# Reading a nanobody interface, swap by swap

The target is a DUF2577 domain-containing protein from Paenibacillaceae.

Target sequence: MDKWDVMLANLFKERNNPKAQGISLGKVISGLPSLSVSLGDEIILDTEDLVIANRLYHLPTALTEGDYVILVPAPNGQTYYALDKAGE

Starting nanobody, numbered sequentially along the chain: QVQLVESGGGLVQAGGSLRLSCAASGSISDFLAAGWYRQAPGKQRELVAAITSDGSTLYADSVKGRFTLSRDNAKNTVYLQMNSLKPEDTAVYYCNVVSGGAYWGQGTQVTVSS

This is the structural model for those sequences.
Amino acid sequence: MDKWDVMLANLFKERNNPKAQGISLGKVISGLPSLSVSLGDEIILDTEDLVIANRLYHLPTALTEGDYVILVPAPNGQTYYALDKAGE
Amino acid sequence: QVQLVESGGGLVQAGGSLRLSCAASGSISDFLAAGWYRQAPGKQRELVAAITSDGSTLYADSVKGRFTLSRDNAKNTVYLQMNSLKPEDTAVYYCNVVSGGAYWGQGTQVTVSS
């Protein structure tokens, strides 16, 4: 393996390790009123971790397990805003 | 092959206005959510505004009433109208888009002088 091949692989490692600090999708584990969502495979957010937008209480079709919710980290770094069901 | 093209940044006097644009090109056809973050030197990147596919919006408290986020679904473009700009708004502004995956623009500098 050439030195440039090793350098290229290292560059790809850096590109493939972004910080997850932006808008995200949470997968619904259980719906309202005790909303629980997973963020990735390792983080579970429940009602104490979430600030739930009023829209989610009034969806035409209630959130169910397997649906996705749009999440945005709150400034305090501890909670997430749950804004809307992801489309479809 | 997804590219986010940001534009509209620049230098402006306090009280002025700018409009940022973020257009998705390549294989992105549908946004699930999009928004803007900003990062000033020595500070953490912070949310400015986010919009969902149904048009729900969230604004940082520091920009409410001054900034308006909108989207044009036909063009896969998100706009940030920034009015009544303050020196504290000086930062690099990053577009953030979610569509199957998460994508970030390269950033556009906004500088607000006194």

All structures and binding effects here are computed, not measured, and may be mistaken.

## 1. T52I

The first template, or best design so far, is the starting nanobody. Its T52, in CDR2, rests against target I70, L83 and D84 and hydrogen-bonds to D84. Should we expect T52I to boost binding?

Prediction: No, expect a decline. The candidate cannot be placed reliably on the target. Isoleucine is larger and has no hydroxyl, so crowding or the missing bond to D84 may be responsible.

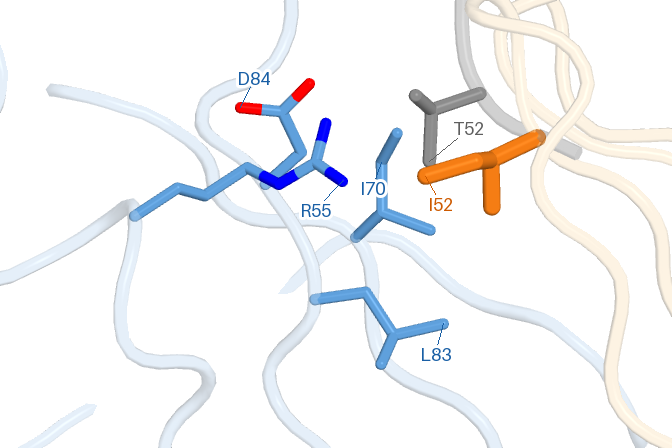
T52I beside target R55, I70, L83 and D84, with the old side chain gray, the new one orange and target residues blue. Only one of the repeated predictions is pictured each time, with dashes for its possible hydrogen bonds; the discussion ignores those that don't recur across predictions.

## 2. A34M/S56K

A34, in CDR1, only grazes target I23, while S56, in CDR2, brushes target R55 and D84. Is A34M/S56K likely to strengthen binding?

Prediction: No, it probably weakens it greatly. No dependable binding position emerges. Lysine might be repelled by R55, or methionine might not fit, but the two swaps cannot be separated.

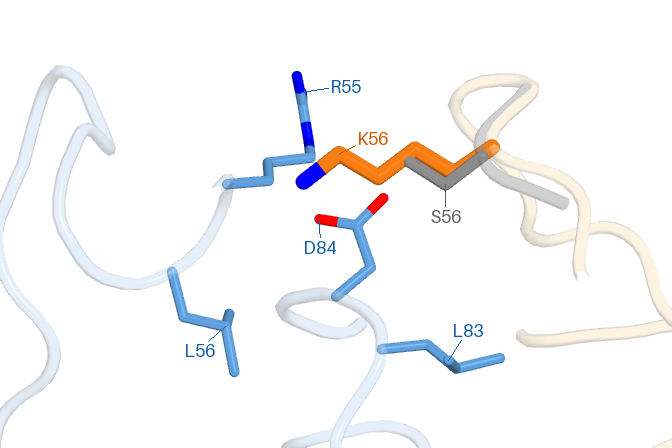
S56K, overlaid on the template's pose, near target R55, L83 and D84.

## 3. T52G/S56L

T52 supplies the hydrogen bond to target D84, and S56 sits lightly beside target R55 and D84. Should T52G/S56L be considered a downgrade from the template?

Prediction: Yes, a downgrade. The docking is uncertain. Glycine, like isoleucine, lacks the hydroxyl, which hints that size is not the whole story at 52, though leucine may share the blame.

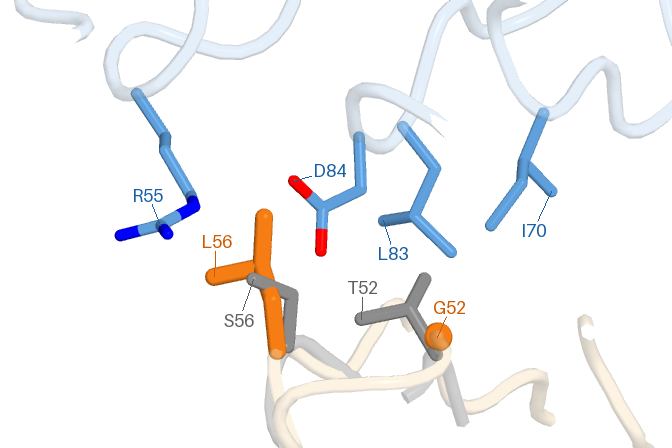
T52G/S56L with target R55, I70, L83 and D84.

## 4. L32M/T52V/V98Y

L32, in CDR1, leans on target L25, and V98, in CDR3, meets target I23 and L25. T52 bonds to target D84. Should we expect L32M/T52V/V98Y to boost binding?

Prediction: No, expect a steep decline. The complex takes no trustworthy shape. Valine keeps threonine's outline but cannot hydrogen-bond, a plausible cost, although two hydrophobic contacts change at the same time.

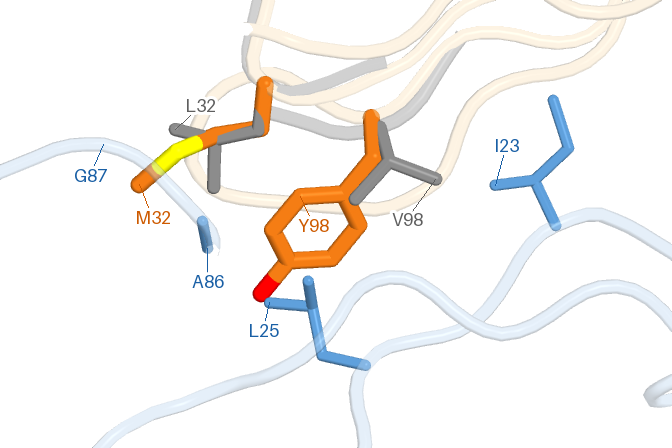
L32M/V98Y, overlaid on the template's pose, near target I23, L25, A86 and G87.

## 5. A50G/T52L/L58M

In CDR2, A50 touches target I23, T52 bonds to target D84, and L58 lies across target V72, Y81 and L83. Is A50G/T52L/L58M likely to strengthen binding?

Prediction: No, it probably weakens it severely. With no reliable placement, we can only note that a methyl group, a hydroxyl and a branched hydrophobic contact all disappear together.

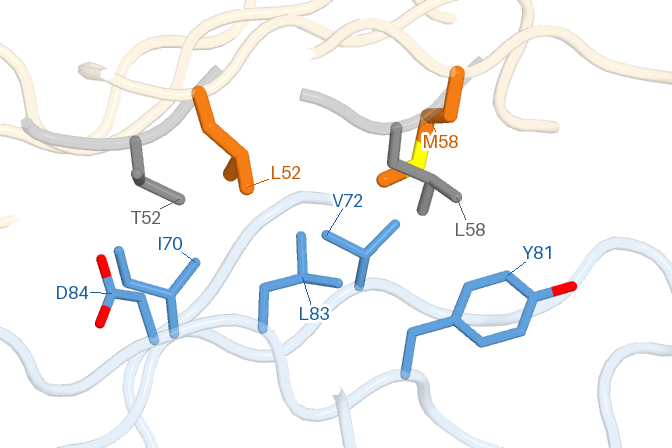
T52L/L58M with target I70, V72, Y81, L83 and D84.

## 6. G35I/T52I/L58W

G35, in CDR1, just reaches target I23. T52 and L58 cover target I70, V72, Y81, L83 and D84 between them. Is G35I/T52I/L58W a downgrade from the template?

Prediction: Yes, a large one. Again the binding position is unresolved. T52I is already unfavorable alone, and two more enlarged side chains may add crowding.

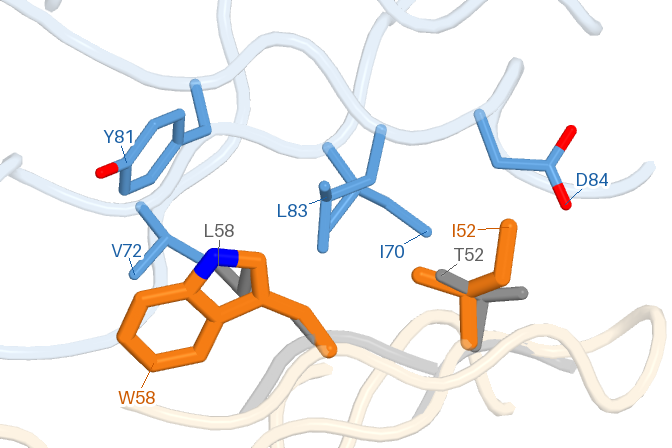
T52I/L58W, overlaid on the template's pose, near target I70, V72, Y81, L83 and D84.

## 7. L32N/A33L/L58F

In CDR1, L32 contacts target L25 and A33 contacts target I70. L58 sits on the patch around target Y81. Should we expect L32N/A33L/L58F to boost binding?

Prediction: No, expect a sharp decline. The candidate finds no convincing seat, even with T52 intact. Asparagine makes a greasy contact polar, and the other swaps add bulk. Any of these could hurt.

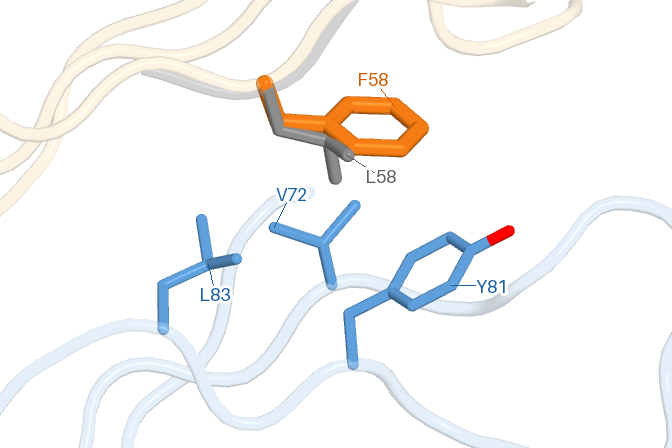
L58F, overlaid on the template's pose, near target V72, Y81 and L83.

## 8. L32M

Here only L32 changes, the nanobody residue resting on target L25. Is L32M likely to strengthen binding?

Prediction: No, it probably weakens it. The placement is too uncertain to read contacts from. Both side chains are hydrophobic, so leucine's branched, less flexible shape may be what matters.

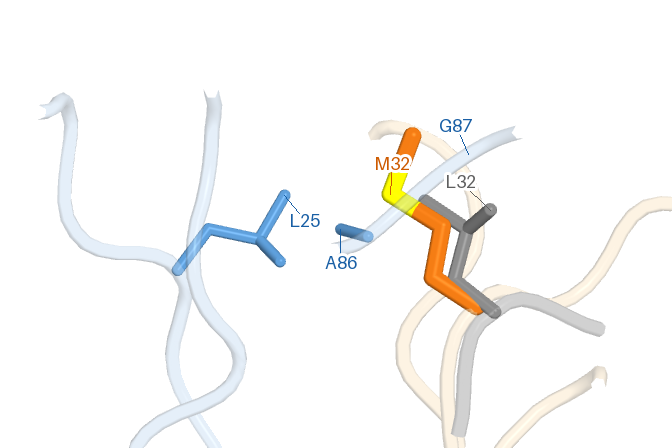
L32M with target L25, A86 and G87.

## 9. D54S

D54, in CDR2, lies against target R55 and forms a salt bridge with it, while sitting near the like-charged target D84. Should D54S be considered a downgrade?

Prediction: No, an upgrade. Serine hydrogen-bonds to both R55 and D84, and the nanobody's N96 now nestles against target I23. Removing the repulsion and bonding to D84 apparently outweighs the lost salt bridge, so a charged pair must be judged with its neighbors. D54S joins the template.

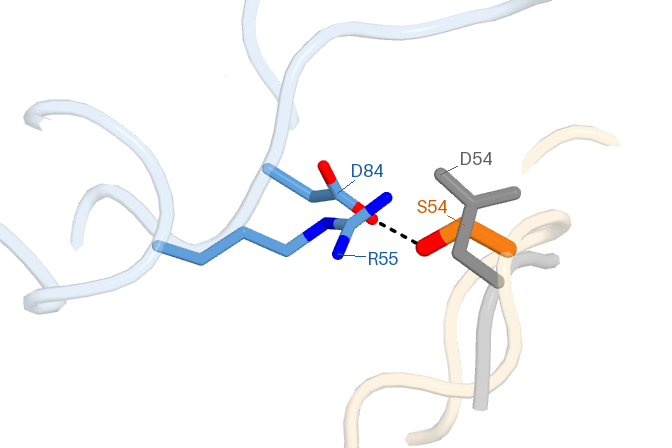
D54S with target R55 and D84.

## 10. S56V/G100Q

S56 makes only glancing contact with target R55 and D84, and G100, in CDR3, has no steady partner. Should we expect S56V/G100Q to boost binding?

Prediction: Yes, a boost is likely. Valine settles against R55 and D84, presumably using the carbon portions of those charged residues. Q100 still has no steady partner, which points toward valine without proving its role. Both swaps enter the template.

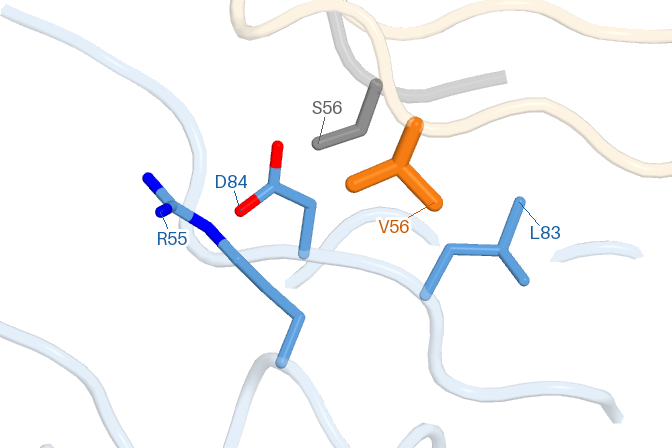
S56V with target R55, L83 and D84.

## 11. G35M/S54Y/V98Y

G35 skims target I23, S54 hydrogen-bonds to target D84, and V98 contacts target I23 and L25. Is G35M/S54Y/V98Y likely to strengthen binding?

Prediction: No, it probably weakens it. M35 reaches target G22 and I23, Y98 adds target S24, and Y54 trades its bond to D84 for packing there and a bond to the target's G87 backbone. Despite other small gains, framework Y37 loses target G22 and its bond to the I23 backbone, and L58 loses target V72. The added bulk may displace useful contacts.

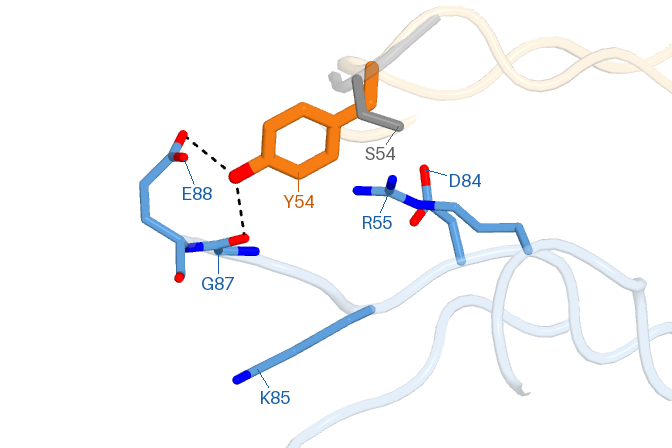
S54Y with target R55, D84, K85, G87 and E88.

## 12. V98L/A102S

In CDR3, V98 touches target I23 and L25, while A102 makes no lasting contact. Is V98L/A102S a downgrade from the template?

Prediction: No, essentially a lateral move. Leucine extends to target S24, S102 grazes I23, and the nanobody's A33 also gains I23. Leucine seems tolerated, but extra contact need not bring a benefit. The template stays.

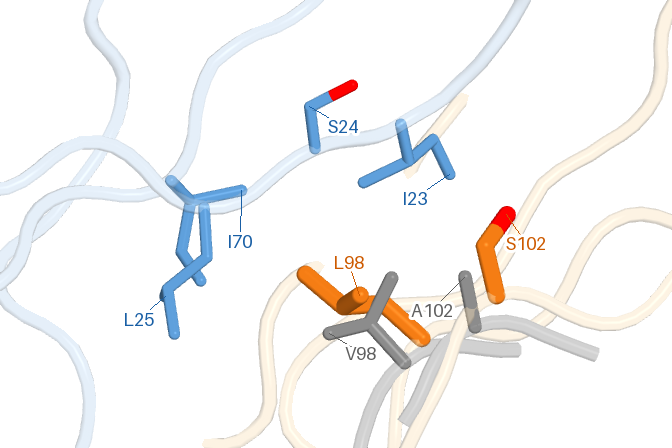
V98L/A102S with target I23, S24, L25 and I70.

## 13. T52S

T52 still lies against target I70, L83 and D84, with its hydrogen bond to D84. Should we expect T52S to boost binding?

Prediction: No, expect no real change. Serine keeps the bond and contact with D84 but lets go of I70 and L83. The nanobody's V56 picks up L83, while Y37 loses its bond to the target's I23 backbone. Since every earlier candidate lacking a hydroxyl at 52 fares worse, that group looks more important than the methyl. The template keeps threonine.

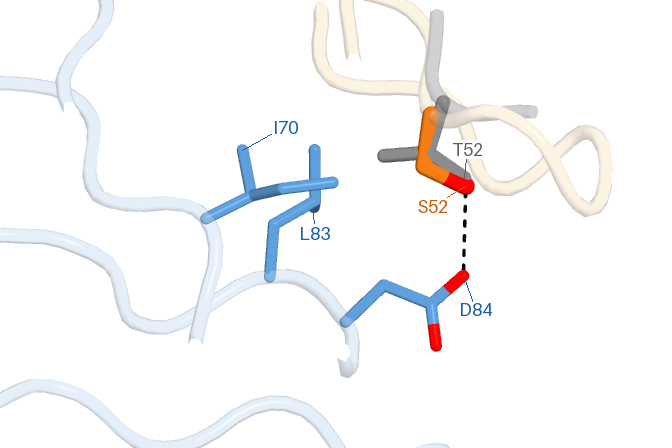
T52S with target I70, L83 and D84.

## 14. V56G

V56 presses against target R55 and D84. Is V56G likely to strengthen binding?

Prediction: No, it probably weakens it greatly. Glycine hardly reaches either residue, and a new contact between the nanobody's A33 and target I23 does not compensate. This lone swap suggests that valine's packing matters, though glycine may also loosen the loop. V56 stays.

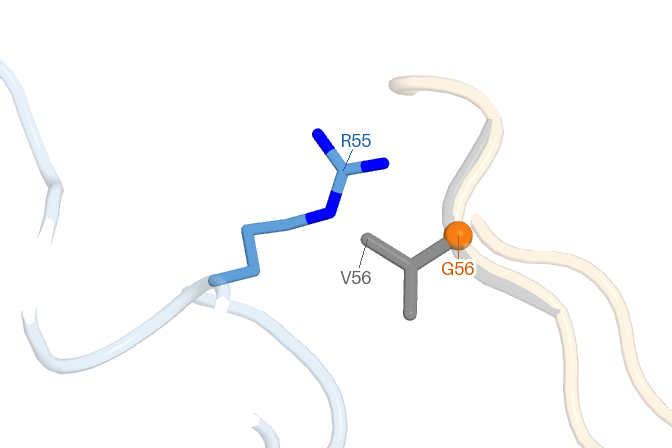
V56G near target R55, with the template overlaid on the candidate's pose.

## 15. G35L/N96L

G35 is at the edge of contact with target I23. N96, in CDR3, rests on I23 and hydrogen-bonds to its backbone. Should G35L/N96L be considered a downgrade?

Prediction: Yes, a major downgrade. L35 meets I23, but L96 loses the bond and nearly all contact. The nanobody's A33, L47 and V98 also part from target I70, V72 and L25, respectively. Even a hydrophobic target residue has a polar backbone, so losing asparagine may be costly, and L35 may wedge the surfaces apart.

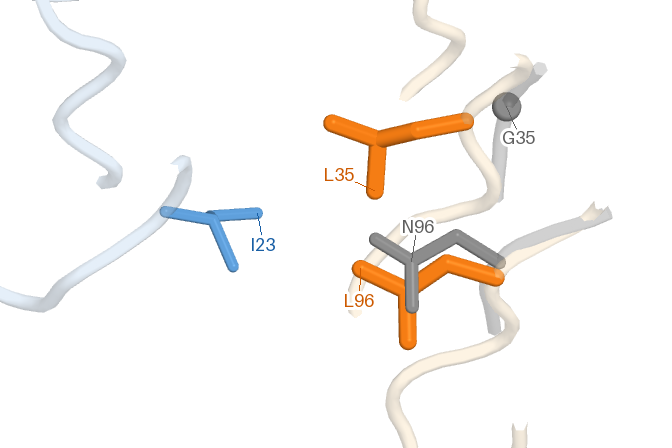
G35L/N96L near target I23, with the template overlaid on the candidate's pose.

## 16. D30N/G35A/V56W

D30, in CDR1, has no steady partner, G35 brushes target I23, and V56 contacts target R55 and D84. Should we expect D30N/G35A/V56W to boost binding?

Prediction: No, expect a large decline. N30 remains unengaged, A35 meets I23, and W56 lies on R55 and target L83 instead of D84. Y37 loses its bond to the I23 backbone, and L58 loses target V72. Tryptophan may be too big, but every candidate that enlarges G35 also declines, so the cause stays open.

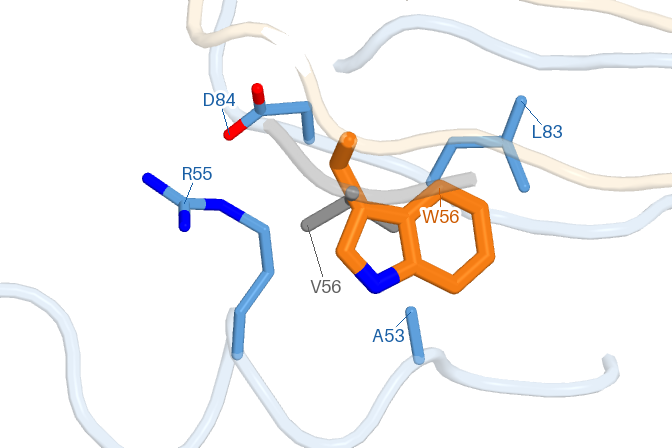
V56W with target A53, R55, L83 and D84.

## 17. F31I/S53Y/V98L

F31, in CDR1, makes no steady contact. S53, in CDR2, scarcely reaches target G87, and V98 touches target I23 and L25. Is F31I/S53Y/V98L likely to strengthen binding?

Prediction: Yes, likely. Y53 spreads over target I70, D84, K85 and E88 and hydrogen-bonds to the backbones of K85 and E88. L98 adds target S24, and I31 remains unengaged. A33 gains I23, while V56 loses D84 and Y37 loses its bond to the I23 backbone.

Tyrosine, offering both a broad ring and a hydroxyl, is the likeliest contributor, since V98L appears in a neutral candidate, but it is never tested alone. All three swaps enter the template.

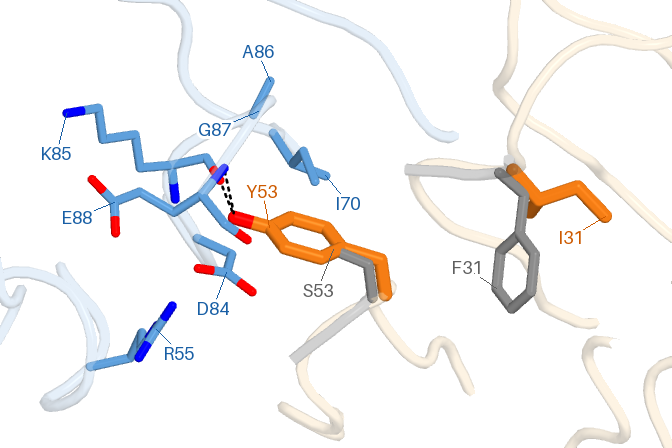
F31I/S53Y with target R55, I70, D84, K85, A86, G87 and E88.

## 18. S54D/V56I/L58P

S54 bonds to target D84, V56 now lies on target R55 and L83, and L58 covers target V72, Y81 and L83. Is S54D/V56I/L58P a downgrade from the template?

Prediction: Yes, a severe one. D54 puts negative charge back beside D84, I56 holds only R55, and P58 holds only L83. Y53 loses its packing against target D84 and K85 and its bond to E88, though it gains a bond to the G87 backbone and W104 reaches target Q21. Repulsion and reduced hydrophobic cover probably both contribute. The template is unchanged.

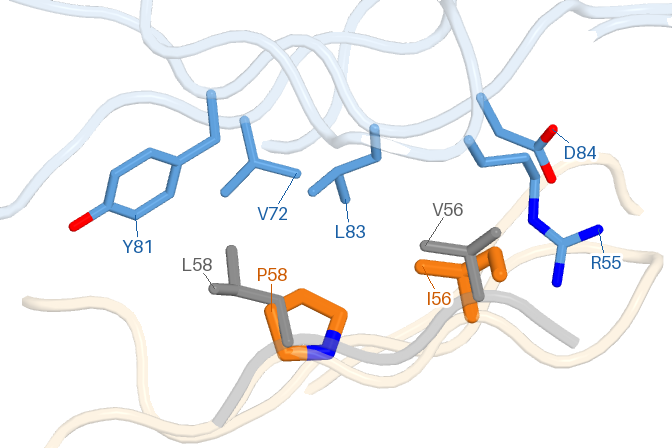
V56I/L58P with target R55, V72, Y81, L83 and D84.

## What does this target want from a binder?

The overall best is candidate 17, carrying F31I/S53Y/D54S/S56V/V98L/G100Q. It is predicted to bind far better than the starting nanobody, with a confidently modelled interface.

Final sequence: QVQLVESGGGLVQAGGSLRLSCAASGSISDILAAGWYRQAPGKQRELVAAITYSGVTLYADSVKGRFTLSRDNAKNTVYLQMNSLKPEDTAVYYCNVLSQGAYWGQGTQVTVSS

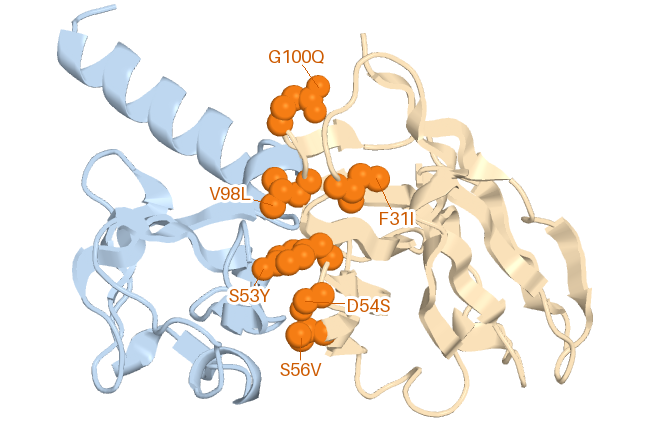
The final complex, with the target pale blue, the nanobody pale orange and side chains that differ from the start as orange spheres.

Around target D84, the predictions favor small, uncharged hydrogen-bond donors in CDR2: threonine or serine at 52 and serine at 54. Beside them, they favor a compact valine at 56 against target R55 and L83 and, less certainly, tyrosine at 53 reaching the backbone of target K85 and E88.

Along the target's hydrophobic strands, they favor keeping L32 on L25, A33 on I23 and I70, and L58 on V72, Y81 and L83. Valine or leucine at 98 suits target I23 and L25, while N96 satisfies the I23 backbone. From the framework, L47 covers target V72, and Y37 and W104 meet target G22, though these three go untested. I31 and Q100 have no evident interface role.

The predictions disfavor losing the hydroxyl at 52, negative charge at 54, glycine at 56 and methionine at 32. They also lean against enlarging G35, going beyond valine's size at 56, tyrosine at 54 or 98, and replacing L58 or N96, although those warnings come only from combined swaps.